The target was a HicB-like antitoxin domain-containing protein from an Acidobacteriota bacterium, with the sequence: MQLHAVQVPVSAPVLVECIFWPEDDAWKGASQELSLSVHGSNFEETKRNMEAALQIYIQSVLHNHKTRQRKRD

The starting binder was a 121-residue nanobody (VHH): EVQLVESGGRLVRTGGSLRLSCAASGDTFSIYIVGWFRQAPGKEREVVAEIRWSDGSTWHADFVKGRFTISRDNAKNTVYLQMNSLKPEDTAVYYCAALLRKRSGFYLDHWGQGTQVTVSS

Computed backbone of the complex, before any changes:
């Protein structure tokens, strides 16, 4: 019996509810469900910062899950 | 509060190498992940690599795998991006950012001003 290990690419859209509002001379953004916060000088910048934060956060959740599985072994 | 300062960007030739630095100061104990991003003219900002502060584990985007390596010097609170086999399409402004972990949640508020990397010929 021969095992074949390959990497399988996955692409799936994920919708994350975010709120944005002006505050003082800036803009804020938050995902309350994920407890994630960002800020920017205008709406578009703040939205781009949220997108970056989500990307980092999602990668961290997947990696954290793999780390926890290893420690339990 | 965390402060991040990028440095090391410059003009290099195709096939060349360059190391970027991201020096962190202030409340560095809040740092959870540091990521390198880049933005080329007319393109969206994209994540290049990440390093987790607690255990040093790394992730690299497929378009830089084998060429770029993220690393950390714990003693200096500095994250590096070693860039080898540079191509013209690597021309971009490179940013570092930190995802912070606090009691109230996660925050990504701390970007540097960026450092320009230009790959010619």
């Amino acid at each position: 019996m021969q095992l074949h290990a390959v990497q399988v690419p996955v692409s799936a859209p994920v919708l994350v509810e975010c709120i944005f509002w002006p505050e003082d001379d800036a803009w804020k953004g938050a995902s309350q469900e994920l407890s994630l916060s960002v800020h920017g000088s205008n709406f578009e910048e703040t939205k781009r910062n949220m997108e970056a934060a989500l990307q980092i956060y999602i990668q961290s959740v997947l990696h954290n899950h793999k780390t926890r599985q290893r420690k339990r072994d | 509060e965390v402060q991040l300062v990028e440095s090391g960007g410059r003009l290099v030739r195709t096939g060349g190498s360059l190391r970027l630095s991201c020096a962190a100061s202030g409340d560095t104990f809040s740092i959870y992940i540091v990521g390198w991003f880049r933005q080329a003219p007319g393109k969206e900002r994209e994540v290049v690599a990440e390093i987790r502060w607690s255990d040093g584990s790394t992730w690299h985007a497929d378009f830089v795998k084998g060429r770029f390596t993220i690393s950390r010097d714990n003693a200096k609170n500095t994250v590096y991006l070693q860039m080898n086999s540079l191509k013209p399409e690597d021309t971009a402004v490179y940013y570092c950012a930190a995802l912070l972990r606090k009691r109230s949640g996660f925050y990504l508020d701390h970007w540097g001003q960026g450092t320009q990397v230009t790959v010619s010929s």

Residues are numbered sequentially along each chain, not by an antibody scheme. The site on the target combined an exposed strand, Ser35 to His39, with a helical face running from Asn49 to Thr67. In the starting design, the binder's CDR3 paired with the strand through the backbones of Phe106 and Leu108, while CDR1, CDR2 and framework side chains lay against the helix around target Ile56. Each reported effect rests on a computed assessment of a predicted structure; nothing was measured. Each variant was made from, and compared with, the best design so far, called the baseline.

## Variant 1

K102R/L108I ranked worse than the starting design. Binder Lys102 had made no consistent contact, whereas Leu108 had paired with target Ser37 and rested on Ala53. Isoleucine branches closer to the backbone and may have fitted poorly there, but the variant could not be placed reliably, leaving the cause open.

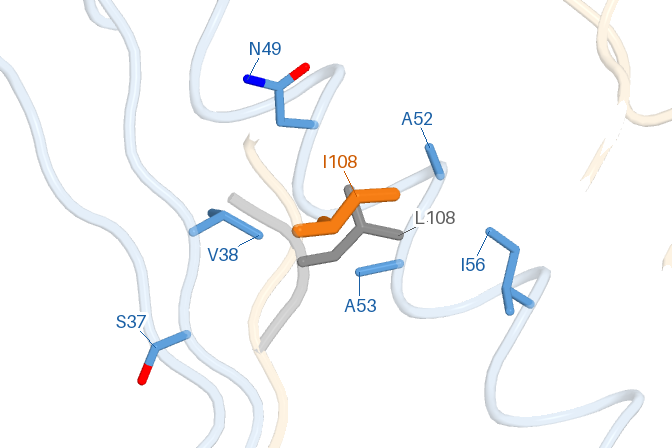
L108I near target Ser37, Ala53 and Ile56, with the old side chain gray, the new one orange and target residues blue. These views use one predicted model apiece and draw its polar contacts as dashes; only those that persist from model to model count as bonds in the text.

## Variant 2

E50Q/R52N, in CDR2, ranked better and became the baseline. Binder Glu50 had lain against target Ile56 and Gln59; glutamine stayed on Ile56 and added a hydrogen bond to its backbone. An amide can donate such a bond where a carboxylate cannot, which may explain the gain. Binder Asn52 also gave up arginine's glancing contacts with target Ser60, His63 and Asn64, so neither mutation could be credited alone.

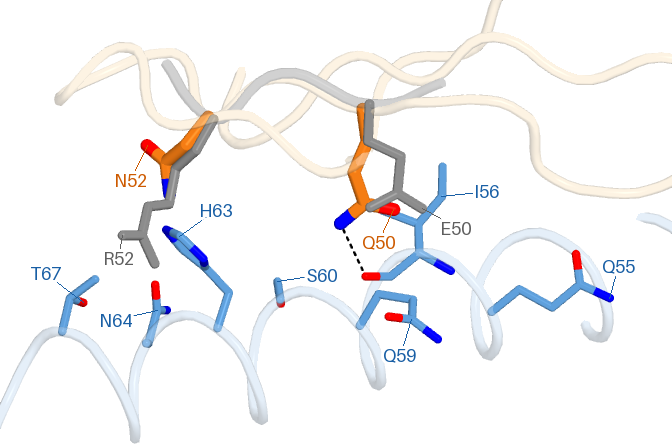
E50Q and R52N beside target Ile56, Gln59, Ser60 and His63.

## Variant 3

With I33F/Q50Y, the design ranked worse. In CDR1, Phe33 met target Ile56 and Ser60 as isoleucine had. Binder Tyr50 still touched target Ile56 but lost the hydrogen bond to its backbone, and framework Phe37 lost contact with the same residue. Two added rings may have crowded this part of the helix.

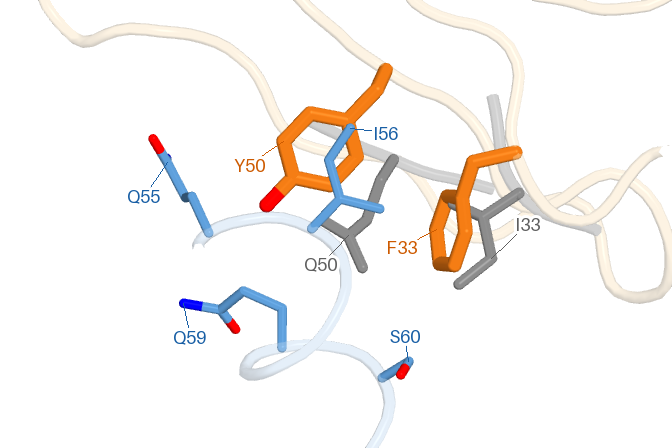
I33F and Q50Y beside target Ile56, Gln59 and Ser60.

## Variant 4

The single CDR3 mutation Y107L ranked better and was carried forward. Tyrosine had contacted only target Ser37, whereas leucine lay along Ser37, Val38 and His39. The smaller aliphatic side chain apparently settled more closely against the strand.

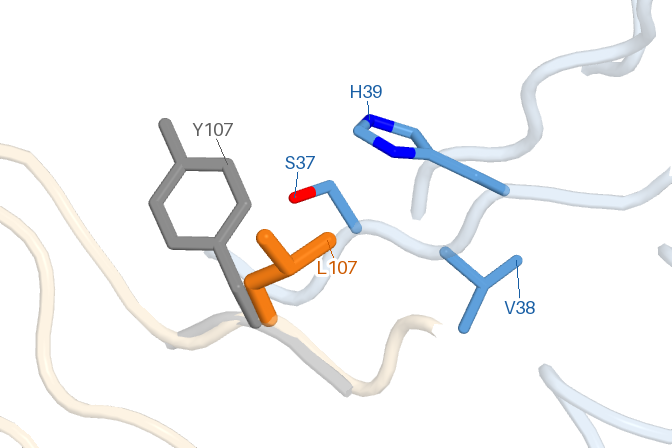
Y107L against target Ser37, Val38 and His39.

## Variant 5

F106N/L107Y ranked far worse. Binder Asn106 preserved the backbone pairing with target Ser35 and Ser37 but lost the ring's contacts with Leu36 and Tyr57. Restoring tyrosine at 107 also gave up target Val38 and His39. Strand pairing seemed insufficient without the nonpolar packing around it.

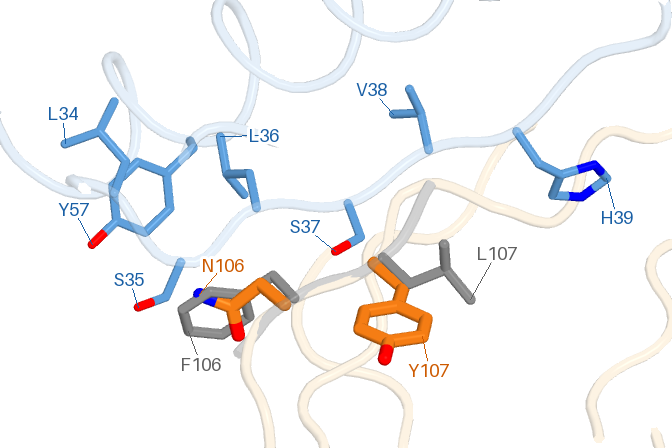
F106N and L107Y near target Leu36, Ser37, His39 and Tyr57.

## Variant 6

The variant carrying Y32L/F106H ranked far worse. Binder Leu32 lost tyrosine's hydrogen bond to target Asn64. Binder His106 kept the strand pairing but no longer packed against target Leu36 or Tyr57, and binder Leu99 also left that tyrosine. A polar ring probably suited this patch poorly, although either mutation could have contributed.

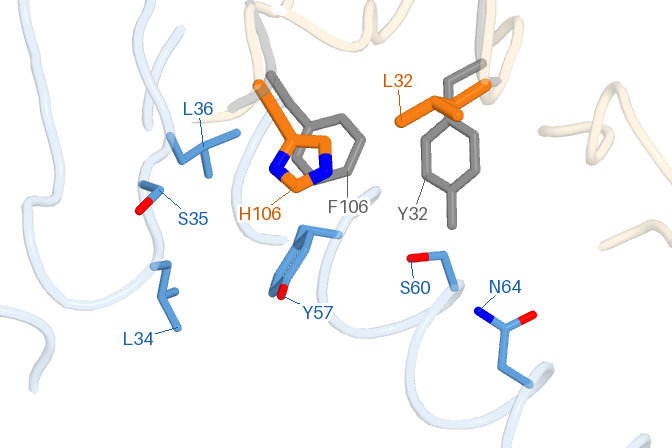
Y32L and F106H near target Leu36, Tyr57 and Asn64.

## Variant 7

F106W/L107V ranked worse than the baseline. Binder Trp106 retained both the strand pairing and the packing against target Leu36 and Tyr57, which may explain why the setback was milder than with asparagine or histidine. Binder Val107 only grazed target Ser37, falling short of Val38 and His39.

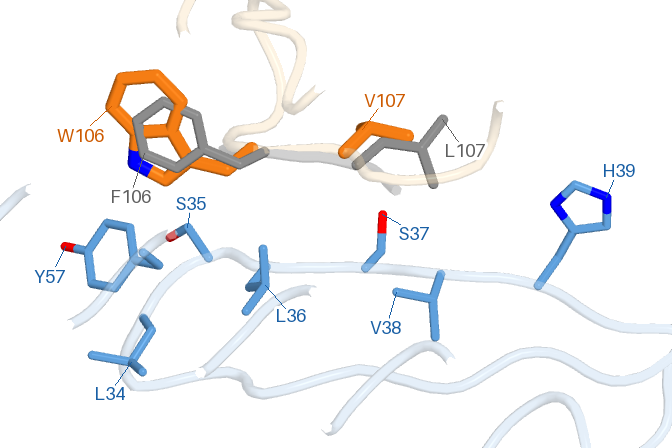
F106W and L107V near target Leu36, Ser37, Val38 and Tyr57.

## Variant 8

W59T/D109F ranked better, and both mutations were kept. Binder Asp109 had hydrogen-bonded to target His39; phenylalanine instead lay between strand and helix, against Val38, Ala52, Ala53 and Ile56, and paired its backbone with Ser37. The CDR3 register moved by one residue, with binder Leu107 now pairing with target Ser35 and Ser37. Binder Thr59 lost tryptophan's hydrogen bond to target Gln59 and scarcely reached it. Burial of the new ring was the likelier source of the gain, though it was not tested alone here.

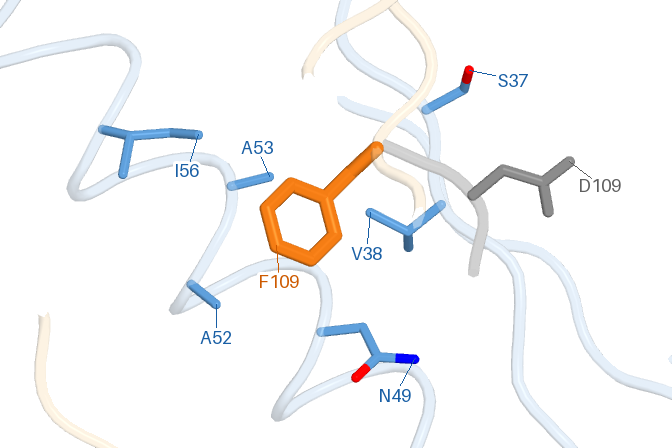
D109F among target Val38, Ala52, Ala53 and Ile56, with the old binder laid onto the new pose.

## Variant 9

Introducing Q50E/F109H gave a design that ranked far worse. Binder His109 had no lasting contact with the target, and the pose shifted, returning the strand pairing from Leu107 to Phe106. Binder Glu50 also lost the hydrogen bond to the backbone of target Ile56. Histidine may have been too polar to hold the loop in the groove between strand and helix.

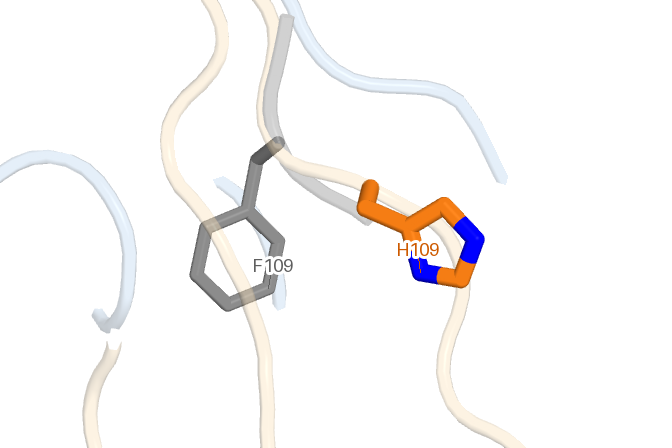
F109H, with the old binder laid onto the new pose and no target residue close enough to be drawn.

## Variant 10

On its own, L107V ranked far worse. In the baseline's register, binder Leu107 reached target Tyr57. Valine kept the pairing with target Ser35 and Ser37 but touched Leu36 in place of Tyr57, while binder Leu108 lost target His39. The shorter, β-branched side chain probably filled this space less well.

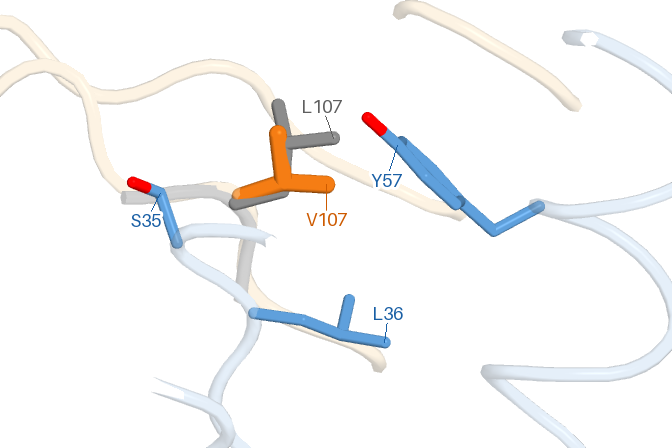
L107V beside target Ser35, Leu36 and Tyr57.

## Variant 11

F109R ranked far worse, and no reliable placement of the binder emerged. Phenylalanine had been surrounded by target Val38, Ala52, Ala53 and Ile56, whose side chains offer nothing to offset a buried charge. This single mutation showed that the baseline was highly sensitive to the residue at 109.

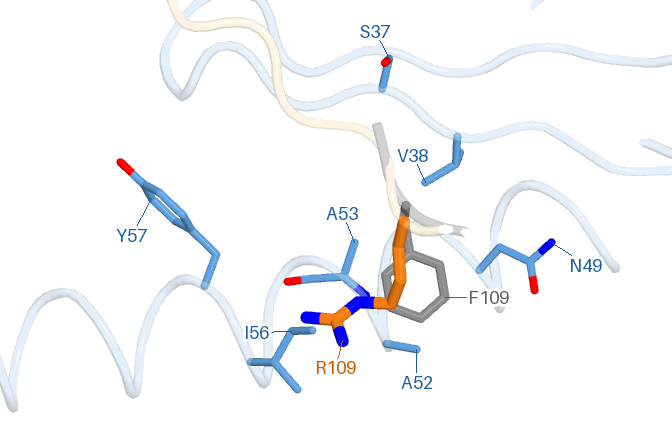
F109R laid onto the earlier design's pose, near target Val38, Ala53 and Ile56.

## Variant 12

The pair Q50L/F109W ranked far worse. The predicted complex was too uncertain for new contacts to be read. Leucine could not have supplied the side-chain hydrogen bond from binder Gln50 to target Ile56, and tryptophan may have been too large for the groove, but the two effects could not be separated.

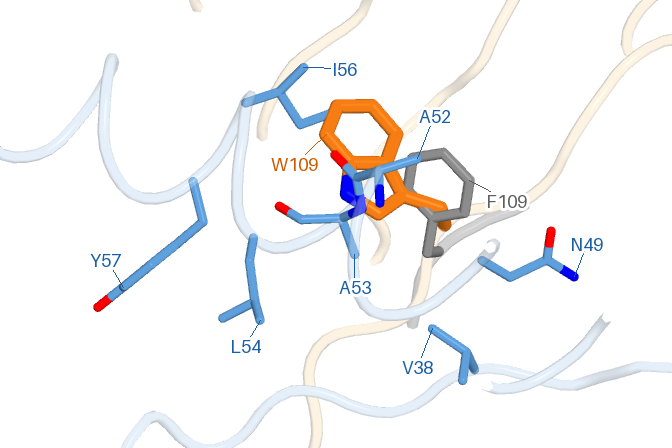
F109W laid onto the earlier design's pose, near target Val38, Ala53, Ile56 and Tyr57.

## Variant 13

With L107Q, the design ranked far worse. Glutamine kept the backbone bonds to target Ser35 and Ser37, still touched Tyr57 and added Leu36, so lost contacts did not explain the result. The cost may have come from placing a polar amide in largely nonpolar surroundings.

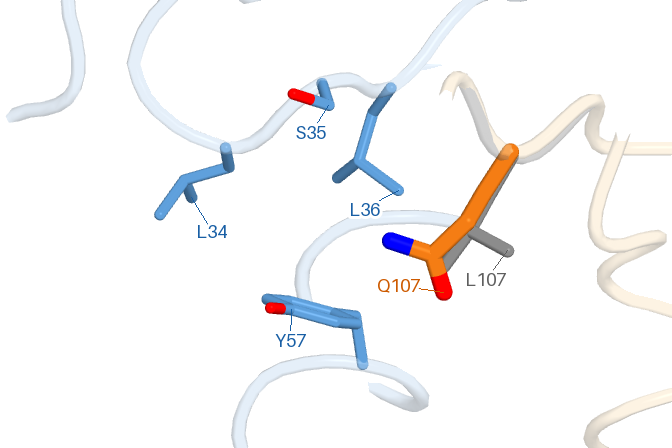
L107Q beside target Ser35, Leu36 and Tyr57.

## Variant 14

S57G/L108H ranked better and replaced the baseline. Both positions nevertheless lost contacts: binder Gly57 gave up serine's hydrogen bond to target His63, and binder His108 touched target Ser37 but no longer Val38 or His39. Elsewhere, binder Tyr32, Ile33 and Val47 gained contacts with target Tyr57, Ile56 and Gln55, respectively. The benefit may thus have been indirect, through closer seating on the helix.

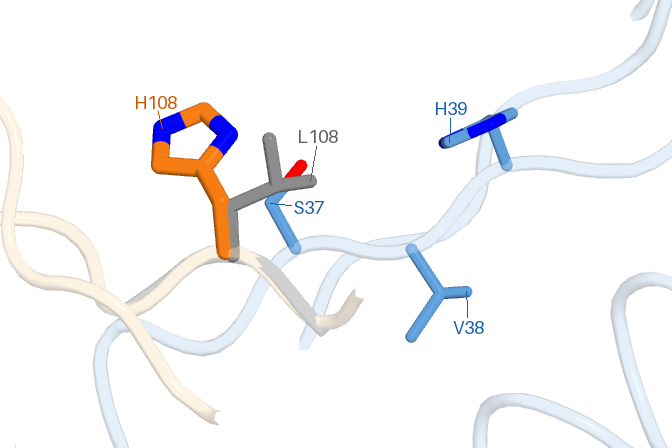
L108H beside target Ser37, Val38 and His39.

## Variant 15

H108S ranked about the same, and histidine was retained. Serine only brushed target Ser37, against which histidine had rested. A few contacts elsewhere disappeared, while binder Leu107 regained a hydrogen bond to target Ser37. The histidine side chain appeared to contribute little directly.

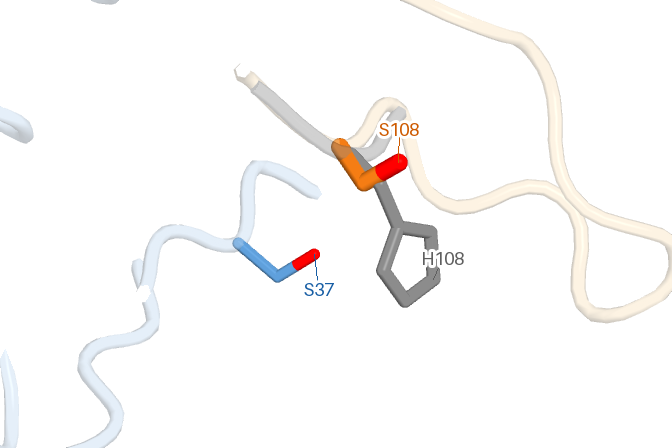
H108S beside target Ser37.

## Variant 16

N52K/F109A ranked far worse. Binder Ala109 kept the backbone pairing with target Ser37 but lost the packing against Val38, Asn49, Ala52, Ala53 and Ile56. Binder Asn52 had by now settled against target Ser60 and His63, and lysine exchanged these for a hydrogen bond to Asn64. The emptied groove was the more plausible cause, since a methyl group cannot fill the space of a ring.

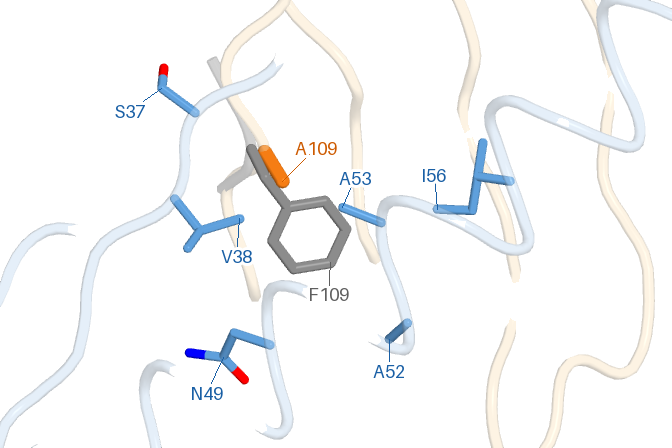
F109A among target Ser37, Val38, Ala53 and Ile56.

## Variant 17

After N52I/T59L, the design ranked level with the baseline, and neither mutation was kept. Binder Ile52 touched target Ser60 and His63 as asparagine had, and binder Leu59 met target Gln59 as threonine had. Extra hydrophobicity seemed to offer little along this polar stretch of helix.

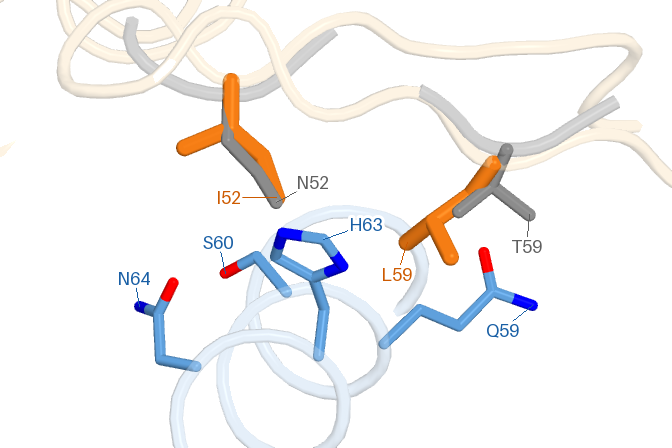
N52I and T59L near target Gln59, Ser60 and His63.

## Variant 18

N52R/F109D ranked far worse and yielded no dependable model of the complex. Both mutations restored starting residues, removing binder Asn52 from beside target Ser60 and His63 and replacing the ring in the groove with a carboxylate. The second change was the likelier cause, given the other substitutions at 109.

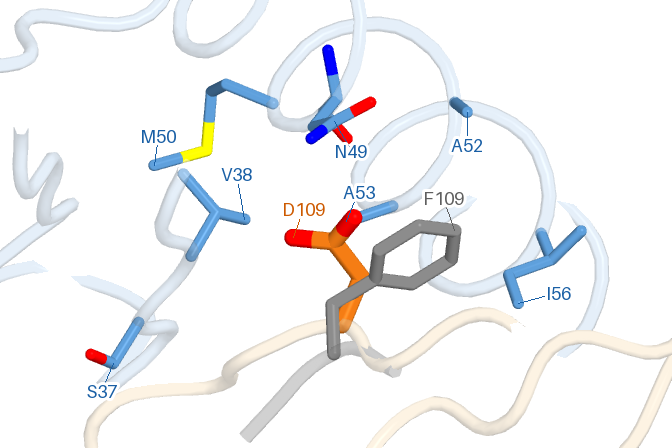
F109D laid onto the earlier design's pose, near target Val38, Ala52, Ala53 and Ile56.

## Variant 19

The combination Q50E/F109D ranked far worse. Binder Asp109 kept target Ser37 and Val38 and formed hydrogen bonds with His39, but lost the ring's contacts with the helix. Binder Glu50 stayed against target Ile56 and Gln59 without bonding to the backbone. The new polar contacts apparently did not make up for these losses.

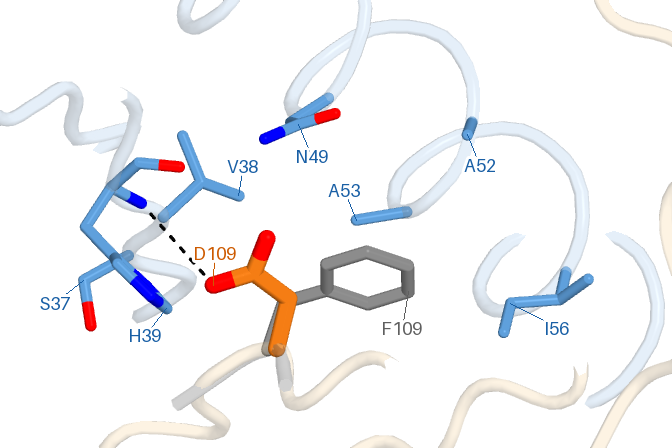
F109D near target Ser37, Val38, His39 and Ile56.

## Final design

The best design was variant 14, which carried E50Q/R52N/S57G/W59T/Y107L/L108H/D109F. It ranked far better than the starting nanobody, and its interface was predicted with confidence.

Its sequence was: EVQLVESGGRLVRTGGSLRLSCAASGDTFSIYIVGWFRQAPGKEREVVAQINWSDGGTTHADFVKGRFTISRDNAKNTVYLQMNSLKPEDTAVYYCAALLRKRSGFLHFHWGQGTQVTVSS

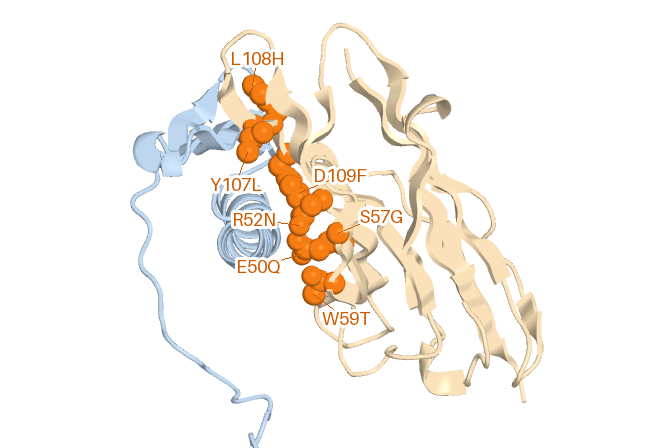
The final complex, with the target pale blue, the binder pale orange and side chains that differ from the start as orange spheres.

## What the predictions favored

The predictions favored a CDR3 that paired its backbone with target Ser35 and Ser37 while placing well-fitted nonpolar side chains between strand and helix. Binder Phe109 filled the groove lined by target Val38, Ala52, Ala53 and Ile56. Every variant that replaced it with a charged, polar, smaller or larger residue ranked far worse, although only arginine was tested alone. Beside target Leu36 and Tyr57, binder position 107 favored leucine; valine and glutamine each ranked far worse despite intact backbone pairing. Phenylalanine was also preferred at 106, though the alternatives were tried only in double mutants before the register moved.

On the helix, binder Ile33, Phe37 and Leu99 surrounded target Ile56, and binder Gln50 hydrogen-bonded to its backbone. Variants that replaced this glutamine with glutamate, tyrosine or leucine all ranked lower, always alongside a second mutation. Binder positions 52, 59 and 108 were more permissive, accepting isoleucine, leucine and serine, respectively, with little change. Overall, the predictions favored keeping Phe106, Leu107, Phe109 and a neutral hydrogen-bond donor at 50, and avoiding charge, polarity or a mismatch in size where CDR3 met the nonpolar groove.